Student: What is the target, and where does the binder sit?

Tutor: It is the ribonuclease VapC from Phyllobacteriaceae. The site combines helices and loops, with a hydrophobic surface bordered by basic side chains. All structures and binding effects here are computed predictions, not laboratory measurements.

Student: The target sequence is: MVIDASVAVPWLIETPFSASARRVRPALLLAPSLLLVETTNVLLRYVKIAGALPEPIASRLATLERVIGTFVDDRELLRSATDIAMDNNHKIYDCLYLALSLERGEPLATADRRLAALAEKLGVSVELVVAE

The starting minibinder is: STEILKLIVVLFIKLLVEIFIDNNKNGDDDDDDDDDDSYSDWEIDFMIVGAIDFARKIMDDPNMTEEEILDDLRNFYRNFREVISQ

Folding the sequences together gives this model.
Amino acid sequence: MVIDASVAVPWLIETPFSASARRVRPALLLAPSLLLVETTNVLLRYVKIAGALPEPIASRLATLERVIGTFVDDRELLRSATDIAMDNNHKIYDCLYLALSLERGEPLATADRRLAALAEKLGVSVELVVAE
Amino acid sequence: STEILKLIVVLFIKLLVEIFIDNNKNGDDDDDDDDDDSYSDWEIDFMIVGAIDFARKIMDDPNMTEEEILDDLRNFYRNFREVISQ
């Protein structure tokens, strides 16, 4: 199962998506190394708006690293991701997740409906995380 | 007096959030219009969670002075606008 920041963030901070995100099946999880950067960026925006975070960002990222069994170097995915991005006129960041799913034959869990739609178009099985 | 100010602050934040939600609801075509720079729905919801958590922090801190509440609100407004802006 490949996951993106839209699944990881609700695991780390309670949101309307958290109940659905927790139902993502327990298995060895994998993601591009980009996941850590994207998750950090989202948490930084949260702290900027909310003014504080009870548990530090570093601790939350350490938890995420322990949960994800395998990180794949973005450089290994970039050629495939570039082809997907050009062929589908889609942002490169999302295409790294799809390249990983296609390379490993793994489904994708995401709350991002645009990414989910492209994943389905490419024949990647999607577990859609939704707000409850 | 500080409790009244807190309520005014929370109502202001609620109004900002409602305006932000309404502005994002105006996209009636659920198909992506190739706007790579826009926030995704889950990102928007997460920013709203941040605003709600700020409001909760203000309501729950019994030791804030009026000056501290107003300073925090000013910082929140600036930061919220920066994050949601263009």

Each variant is compared with the working design, the best so far. What does D32E + S38E do? Binder loop residue Asp32 has no steady contact, while Ser38 hydrogen-bonds to target Arg114.

Tutor: The pair is predicted to be tolerated, with no gain, so the working design stays. Neither glutamate holds a contact, suggesting that the hydrogen bond matters little.

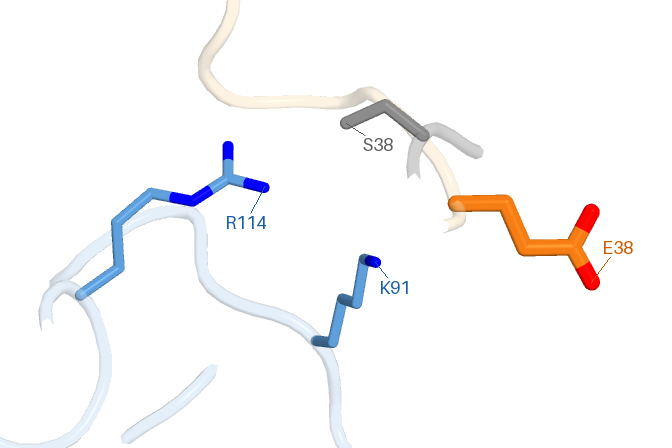
S38E near target Lys91 and Arg114, with the old side chain gray, the new orange and target residues blue, as in all close-ups. Throughout, dashed lines are the polar contacts of just the one model drawn; the text counts only contacts that most of the models share.

Student: And D35V + E43D? Binder Asp35 makes a backbone hydrogen bond to target Arg114, and Glu43, in helix 2, forms a salt bridge with target Arg45.

Tutor: That is a large predicted loss. Val35 loses the contact, while Asp43 keeps the bridge. The shorter acid may strain to reach, but either replacement could be responsible.

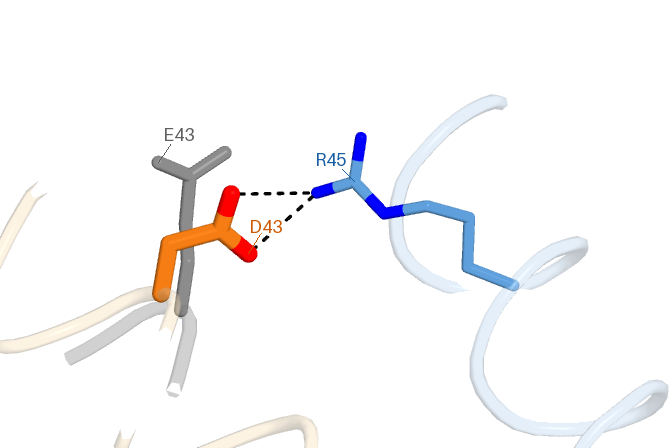
E43D beside target Arg45.

Student: What about Y39F + D45A + K57R? Binder loop residue Tyr39 rests on target Arg45. In helix 2, Asp45 meets target Phe17, and Lys57 grazes target Ala50 and Gly51.

Tutor: This is predicted to be advantageous and becomes the working design. Phe39 has no steady contact, Arg57 still only grazes, and Ala45 keeps the Phe17 contact. Removing a charge beside that aromatic ring may help, though no replacement is isolated.

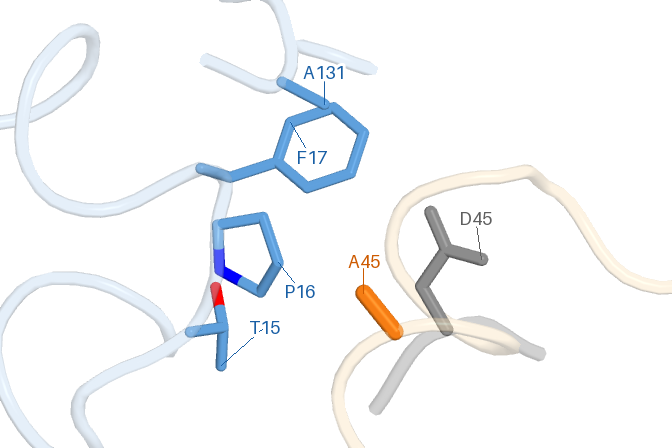
D45A with target Thr15, Pro16 and Phe17.

Student: How does M47I + G50A fare? In binder helix 2, Met47 touches target Ile49, and Gly50 brushes target Tyr46, Ile49 and Ala50.

Tutor: It is expected to enhance affinity, and both replacements are carried forward. Ile47 retains the contact, and binder Ala50 packs against target Tyr46 and Ile49. The added methyl probably fills a gap and steadies the helix, though Ile47 may contribute.

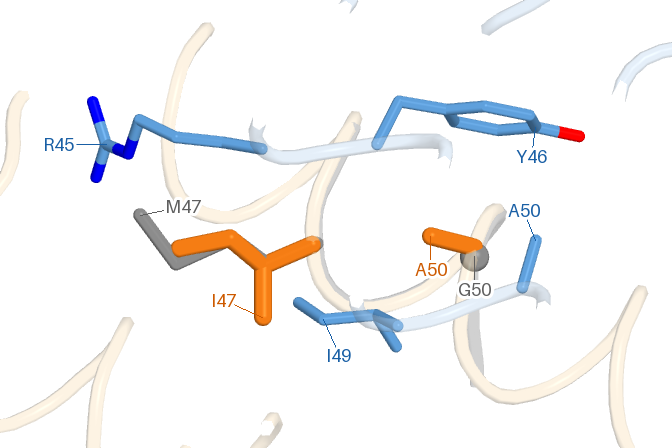
G50A + M47I facing target Arg45, Tyr46, Ile49 and Ala50.

Student: In binder helix 3, Phe76 lies against target Ile49, while Asn79 touches target Lys48 and hydrogen-bonds to its backbone. What of F76I + N79R?

Tutor: The pair is predicted to be damaging. Ile76 only skims Ile49, while Arg79 preserves both interactions. Placing a positive charge beside the lysine may be the cost.

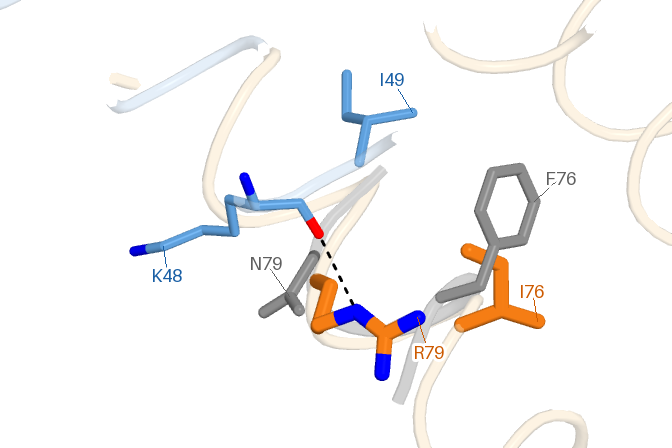
F76I + N79R beside target Lys48 and Ile49.

Student: And F39D + A51Y? Binder Phe39 lightly touches target Arg45, as helix 2's Ala51 does target Ile49.

Tutor: Expect reduced affinity. Asp39 gains a salt bridge to target Arg114 and Tyr51 packs against Ile49, but binder Phe80 leaves Ile49, and binder Phe46 and Val83 leave Arg45. The new contacts seem to displace existing packing.

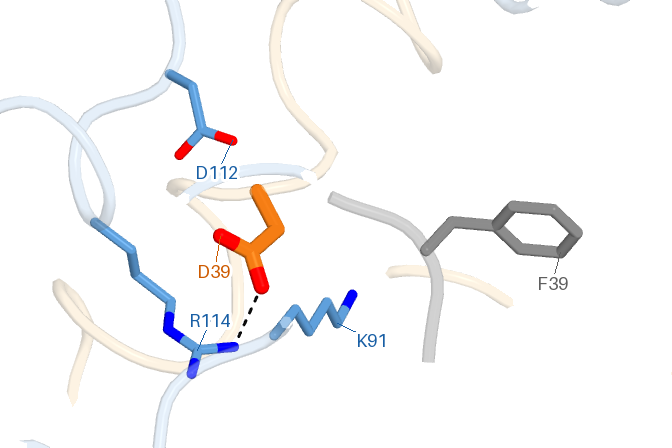
F39D near target Lys91, Asp112 and Arg114, with the old binder overlaid on the new pose.

Student: What happens with D36A + W42M + F54M? Binder loop residue Asp36 grazes target Arg114. In helix 2, Trp42 nestles among target Ala5, Ser6, Val9, Phe17, Val42 and Ala111, and Phe54 covers target Ala50.

Tutor: The result is a predicted loss. Ala36 loses touch and Met54 keeps its contact, while Met42 reaches only Ser6, Val9 and Phe17. Methionine probably underfills a pocket suited to the broad indole ring.

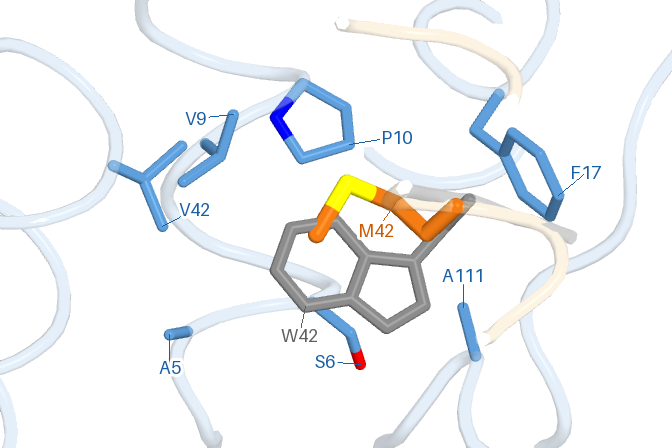
W42M among target Ala5, Ser6, Val9, Phe17, Val42 and Ala111.

Student: And R57L + E82L? In the working design, binder Arg57 hydrogen-bonds to the backbone of target Ala50, and helix 3's Glu82 pairs with target Lys48.

Tutor: Predicted affinity hardly changes, so nothing is adopted. Leu57 brushes target Ala50 and Ala52, and Leu82 has no steady partner. Both polar links look dispensable, perhaps because water competes for them.

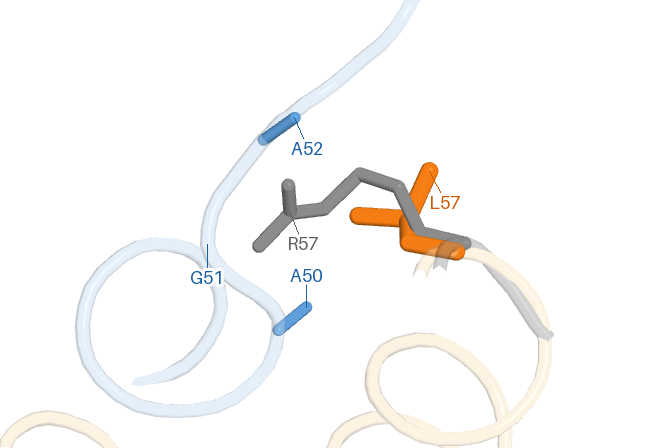
R57L near target Ala50, Gly51 and Ala52.

Student: What about D35M + A51N? Binder Asp35 now only skims target Arg114, and Ala51 skims target Ile49.

Tutor: They are predicted to be tolerated, but are not kept. Both contacts stay faint, suggesting peripheral positions, although binder Ile47 slips off Ile49.

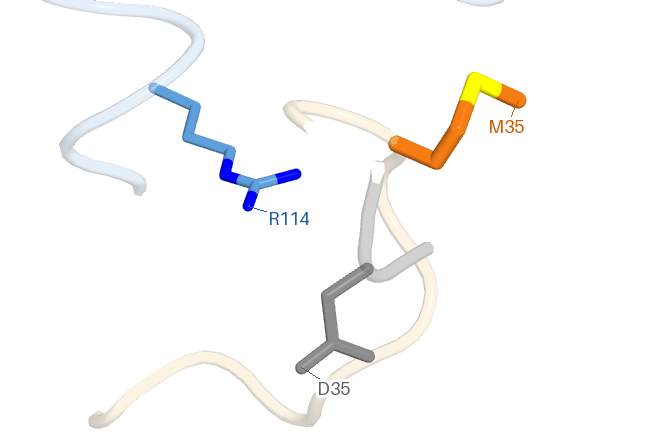
D35M near target Arg114, with the old binder overlaid on the new pose.

Student: Consider F39N + A50V + E82K. Binder Phe39 grazes target Arg45, binder Ala50 sits against target Tyr46 and Ile49, and Glu82 bridges to target Lys48.

Tutor: This is expected to reduce affinity sharply. Asn39 and Lys82 hold no contacts. Val50 also reaches target Ala50, but binder Trp42, Phe46 and Ile47 each lose a partner. Valine may wedge the helix away, and Lys82 may repel Lys48.

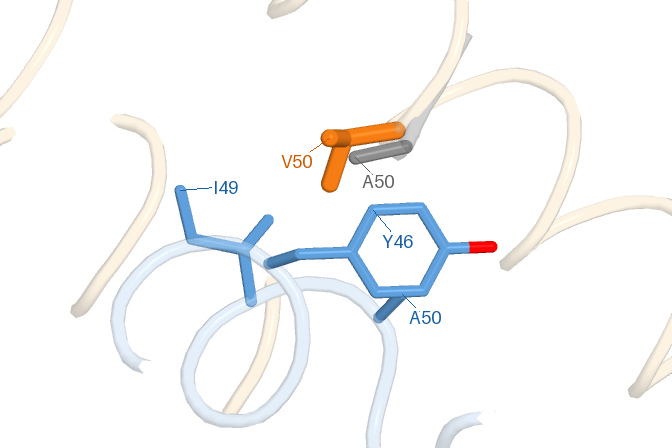
A50V against target Tyr46, Ile49 and Ala50.

Student: And D35L + D41P + E43D? Binder Asp35 brushes target Arg114, helix 2's Asp41 brushes target Phe17 and Arg113, and Glu43 pairs with target Arg45.

Tutor: They are predicted to be damaging. Leu35 loses contact, Pro41 grazes only Phe17, and Asp43 makes no bridge. Binder Phe46 and Val83 also leave Arg45. Both variants containing E43D fall behind, hinting that glutamate's reach matters, though both also alter position 35.

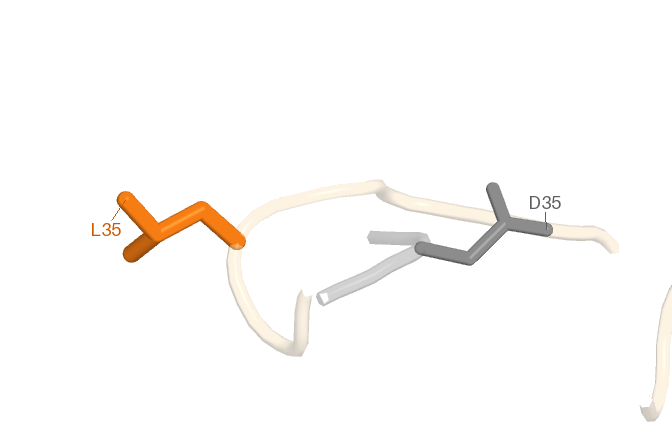
D35L, with the old binder overlaid on the new pose and no target residue close enough to draw.

Student: How about D35W + A50D + F54H? Binder Asp35 skims target Arg114, binder Ala50 meets target Tyr46 and Ile49, and Phe54 covers target Ala50.

Tutor: The predicted loss is large, and the binder's placement is too uncertain to read contacts. Burying Asp50's charge against a hydrophobic surface is a plausible cause.

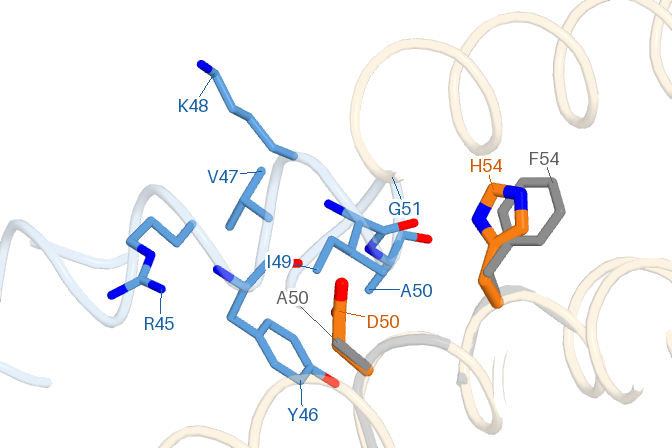
A50D + F54H near target Tyr46, Ile49 and Ala50, with the variant overlaid on the earlier design's pose.

Student: And D31K + F39N + F76L? Binder loop residue Asp31 has no steady partner, Phe39 grazes target Arg45, and Phe76 rests on target Ile49.

Tutor: This is predicted to be severely damaging. Lys31 brushes target Arg114, Asn39 hydrogen-bonds to Arg45, and Leu76 still meets Ile49. However, binder Glu82 loses its bridge and Val83 leaves Arg45, so helix 3 may shift. Every variant with a small polar residue at 39 suffers, though each has other replacements.

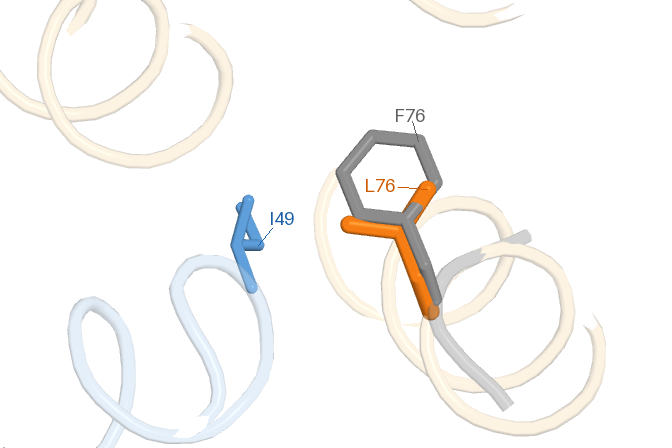
F76L beside target Ile49.

Student: What of S40A + F54A + E82D? Binder loop residue Ser40 skims target Asp112, Phe54 covers target Ala50, and Glu82 pairs with target Lys48.

Tutor: There is no predicted gain or loss, so the working design stands. Both alanines keep their contacts, while Asp82 drops the bridge. The ring at 54 appears unnecessary, which strengthens the suspicion on W42M earlier.

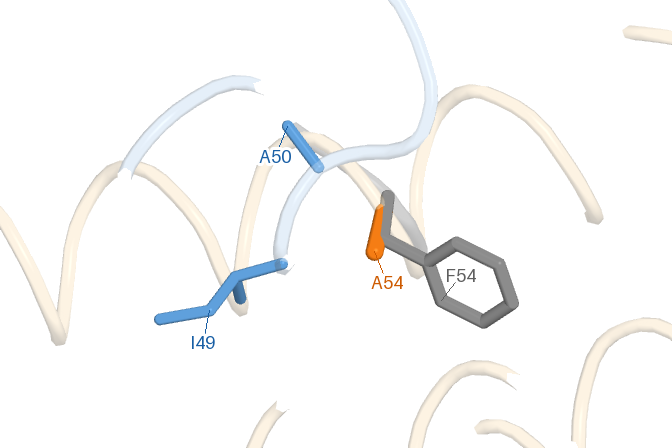
F54A near target Ile49 and Ala50.

Student: And A45L + D53I, in helix 2? Binder Ala45 touches target Phe17, and Asp53 hydrogen-bonds to target Tyr46.

Tutor: Affinity is expected to fall. Leu45 adds target Pro16, and Ile53 trades the hydrogen bond for packing against target Ala50. Binder Phe46 moves from target Arg45 toward Val9 and Ile13. The lost bond or the added bulk could be responsible.

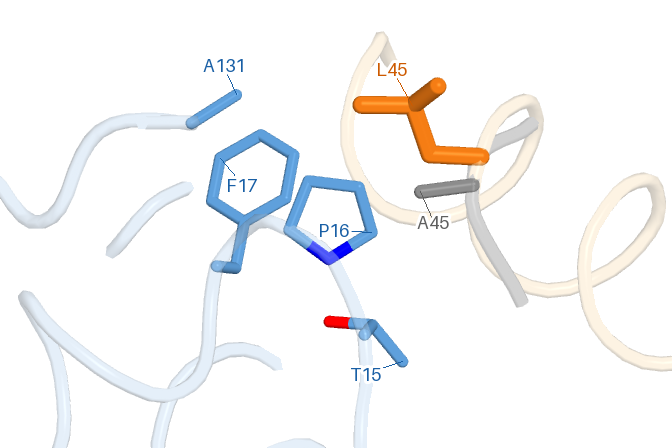
A45L with target Thr15, Pro16 and Phe17.

Student: What does D36E + F76G do? Binder Asp36 grazes target Arg114, and Phe76 lies against target Ile49.

Tutor: It is predicted to be tolerated, without displacing the working design. Glu36 brushes target Lys91 and Arg114, and Gly76 touches nothing steadily. Since that ring seems expendable, the earlier losses involving position 76 may stem from the accompanying replacements.

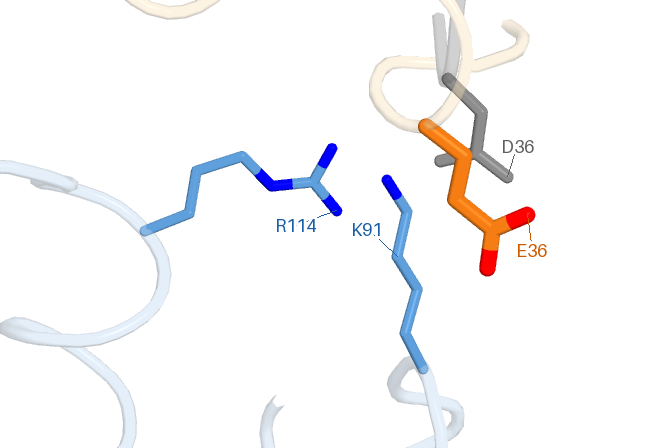
D36E near target Lys91 and Arg114.

Student: And D31G + A45S + F54A? Binder Asp31 has no steady contact, Ala45 meets target Phe17, and Phe54 meets target Ala50.

Tutor: Predicted affinity stays level, and none is retained. Gly31 skims target Arg114, while Ser45 and Ala54 keep their partners. A small, uncharged residue seems sufficient at 45.

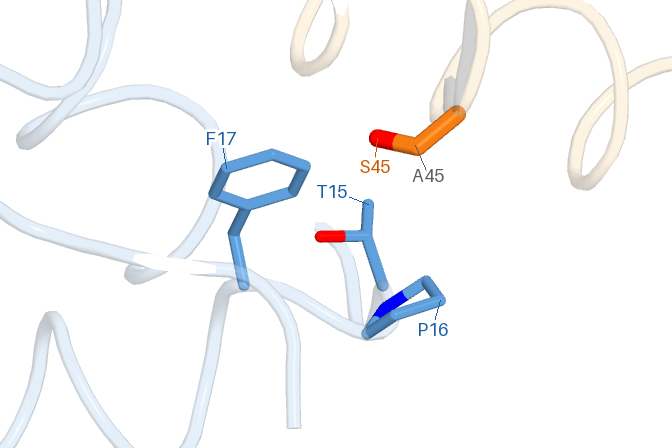
A45S with target Thr15, Pro16 and Phe17.

Student: What about D41E + V49I? Binder Asp41 brushes target Phe17 and Arg113, and helix 2's Val49 rests on target Thr15.

Tutor: These are predicted to be tolerated, and are not adopted. Glu41 packs against Phe17 and bridges to Arg113, while Ile49 of the binder adds target Pro16. The extra contacts do not explain the unchanged outcome.

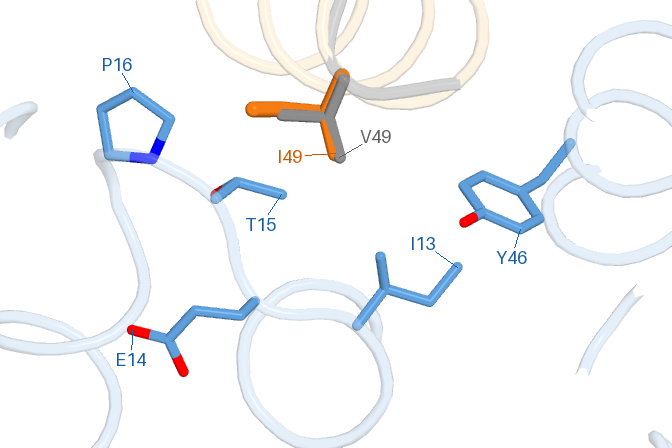
V49I near target Thr15 and Pro16.

Student: Which design is best overall?

Tutor: The one carrying Y39F + D45A + M47I + G50A + K57R, a large predicted gain over the start, with a confidently modelled interface.

Its sequence is: STEILKLIVVLFIKLLVEIFIDNNKNGDDDDDDDDDDSFSDWEIAFIIVAAIDFARRIMDDPNMTEEEILDDLRNFYRNFREVISQ

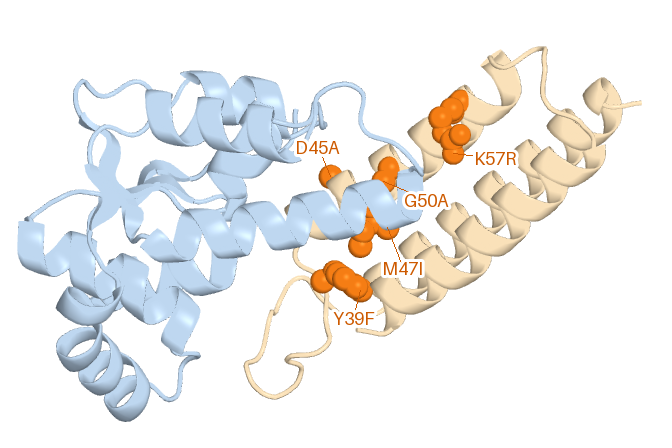
The final complex, with the target pale blue, the binder pale orange and side chains differing from the start as orange spheres.

Student: So what does this target want?

Tutor: The predictions favor a closely fitted helix 2, though combined replacements make individual credit uncertain. Binder Trp42 supplies a large aromatic for the pocket around target Val9 and Phe17, with binder Phe46 against target Val42 and Arg45. Binder position 45 suits a small neutral residue, and position 50 suits alanine. Binder Ile47, Phe80 and Val83 provide hydrophobic cover for target Ile49.

They also favor keeping binder Glu43 for target Arg45, binder Asp53 for target Tyr46, binder Asn79 for target Lys48, and phenylalanine at binder position 39. Binder positions 54, 57 and 76 look more permissive. Avoid bulk or charge at binder position 50, positive charges facing target Lys48, and new peripheral contacts that disturb the central packing.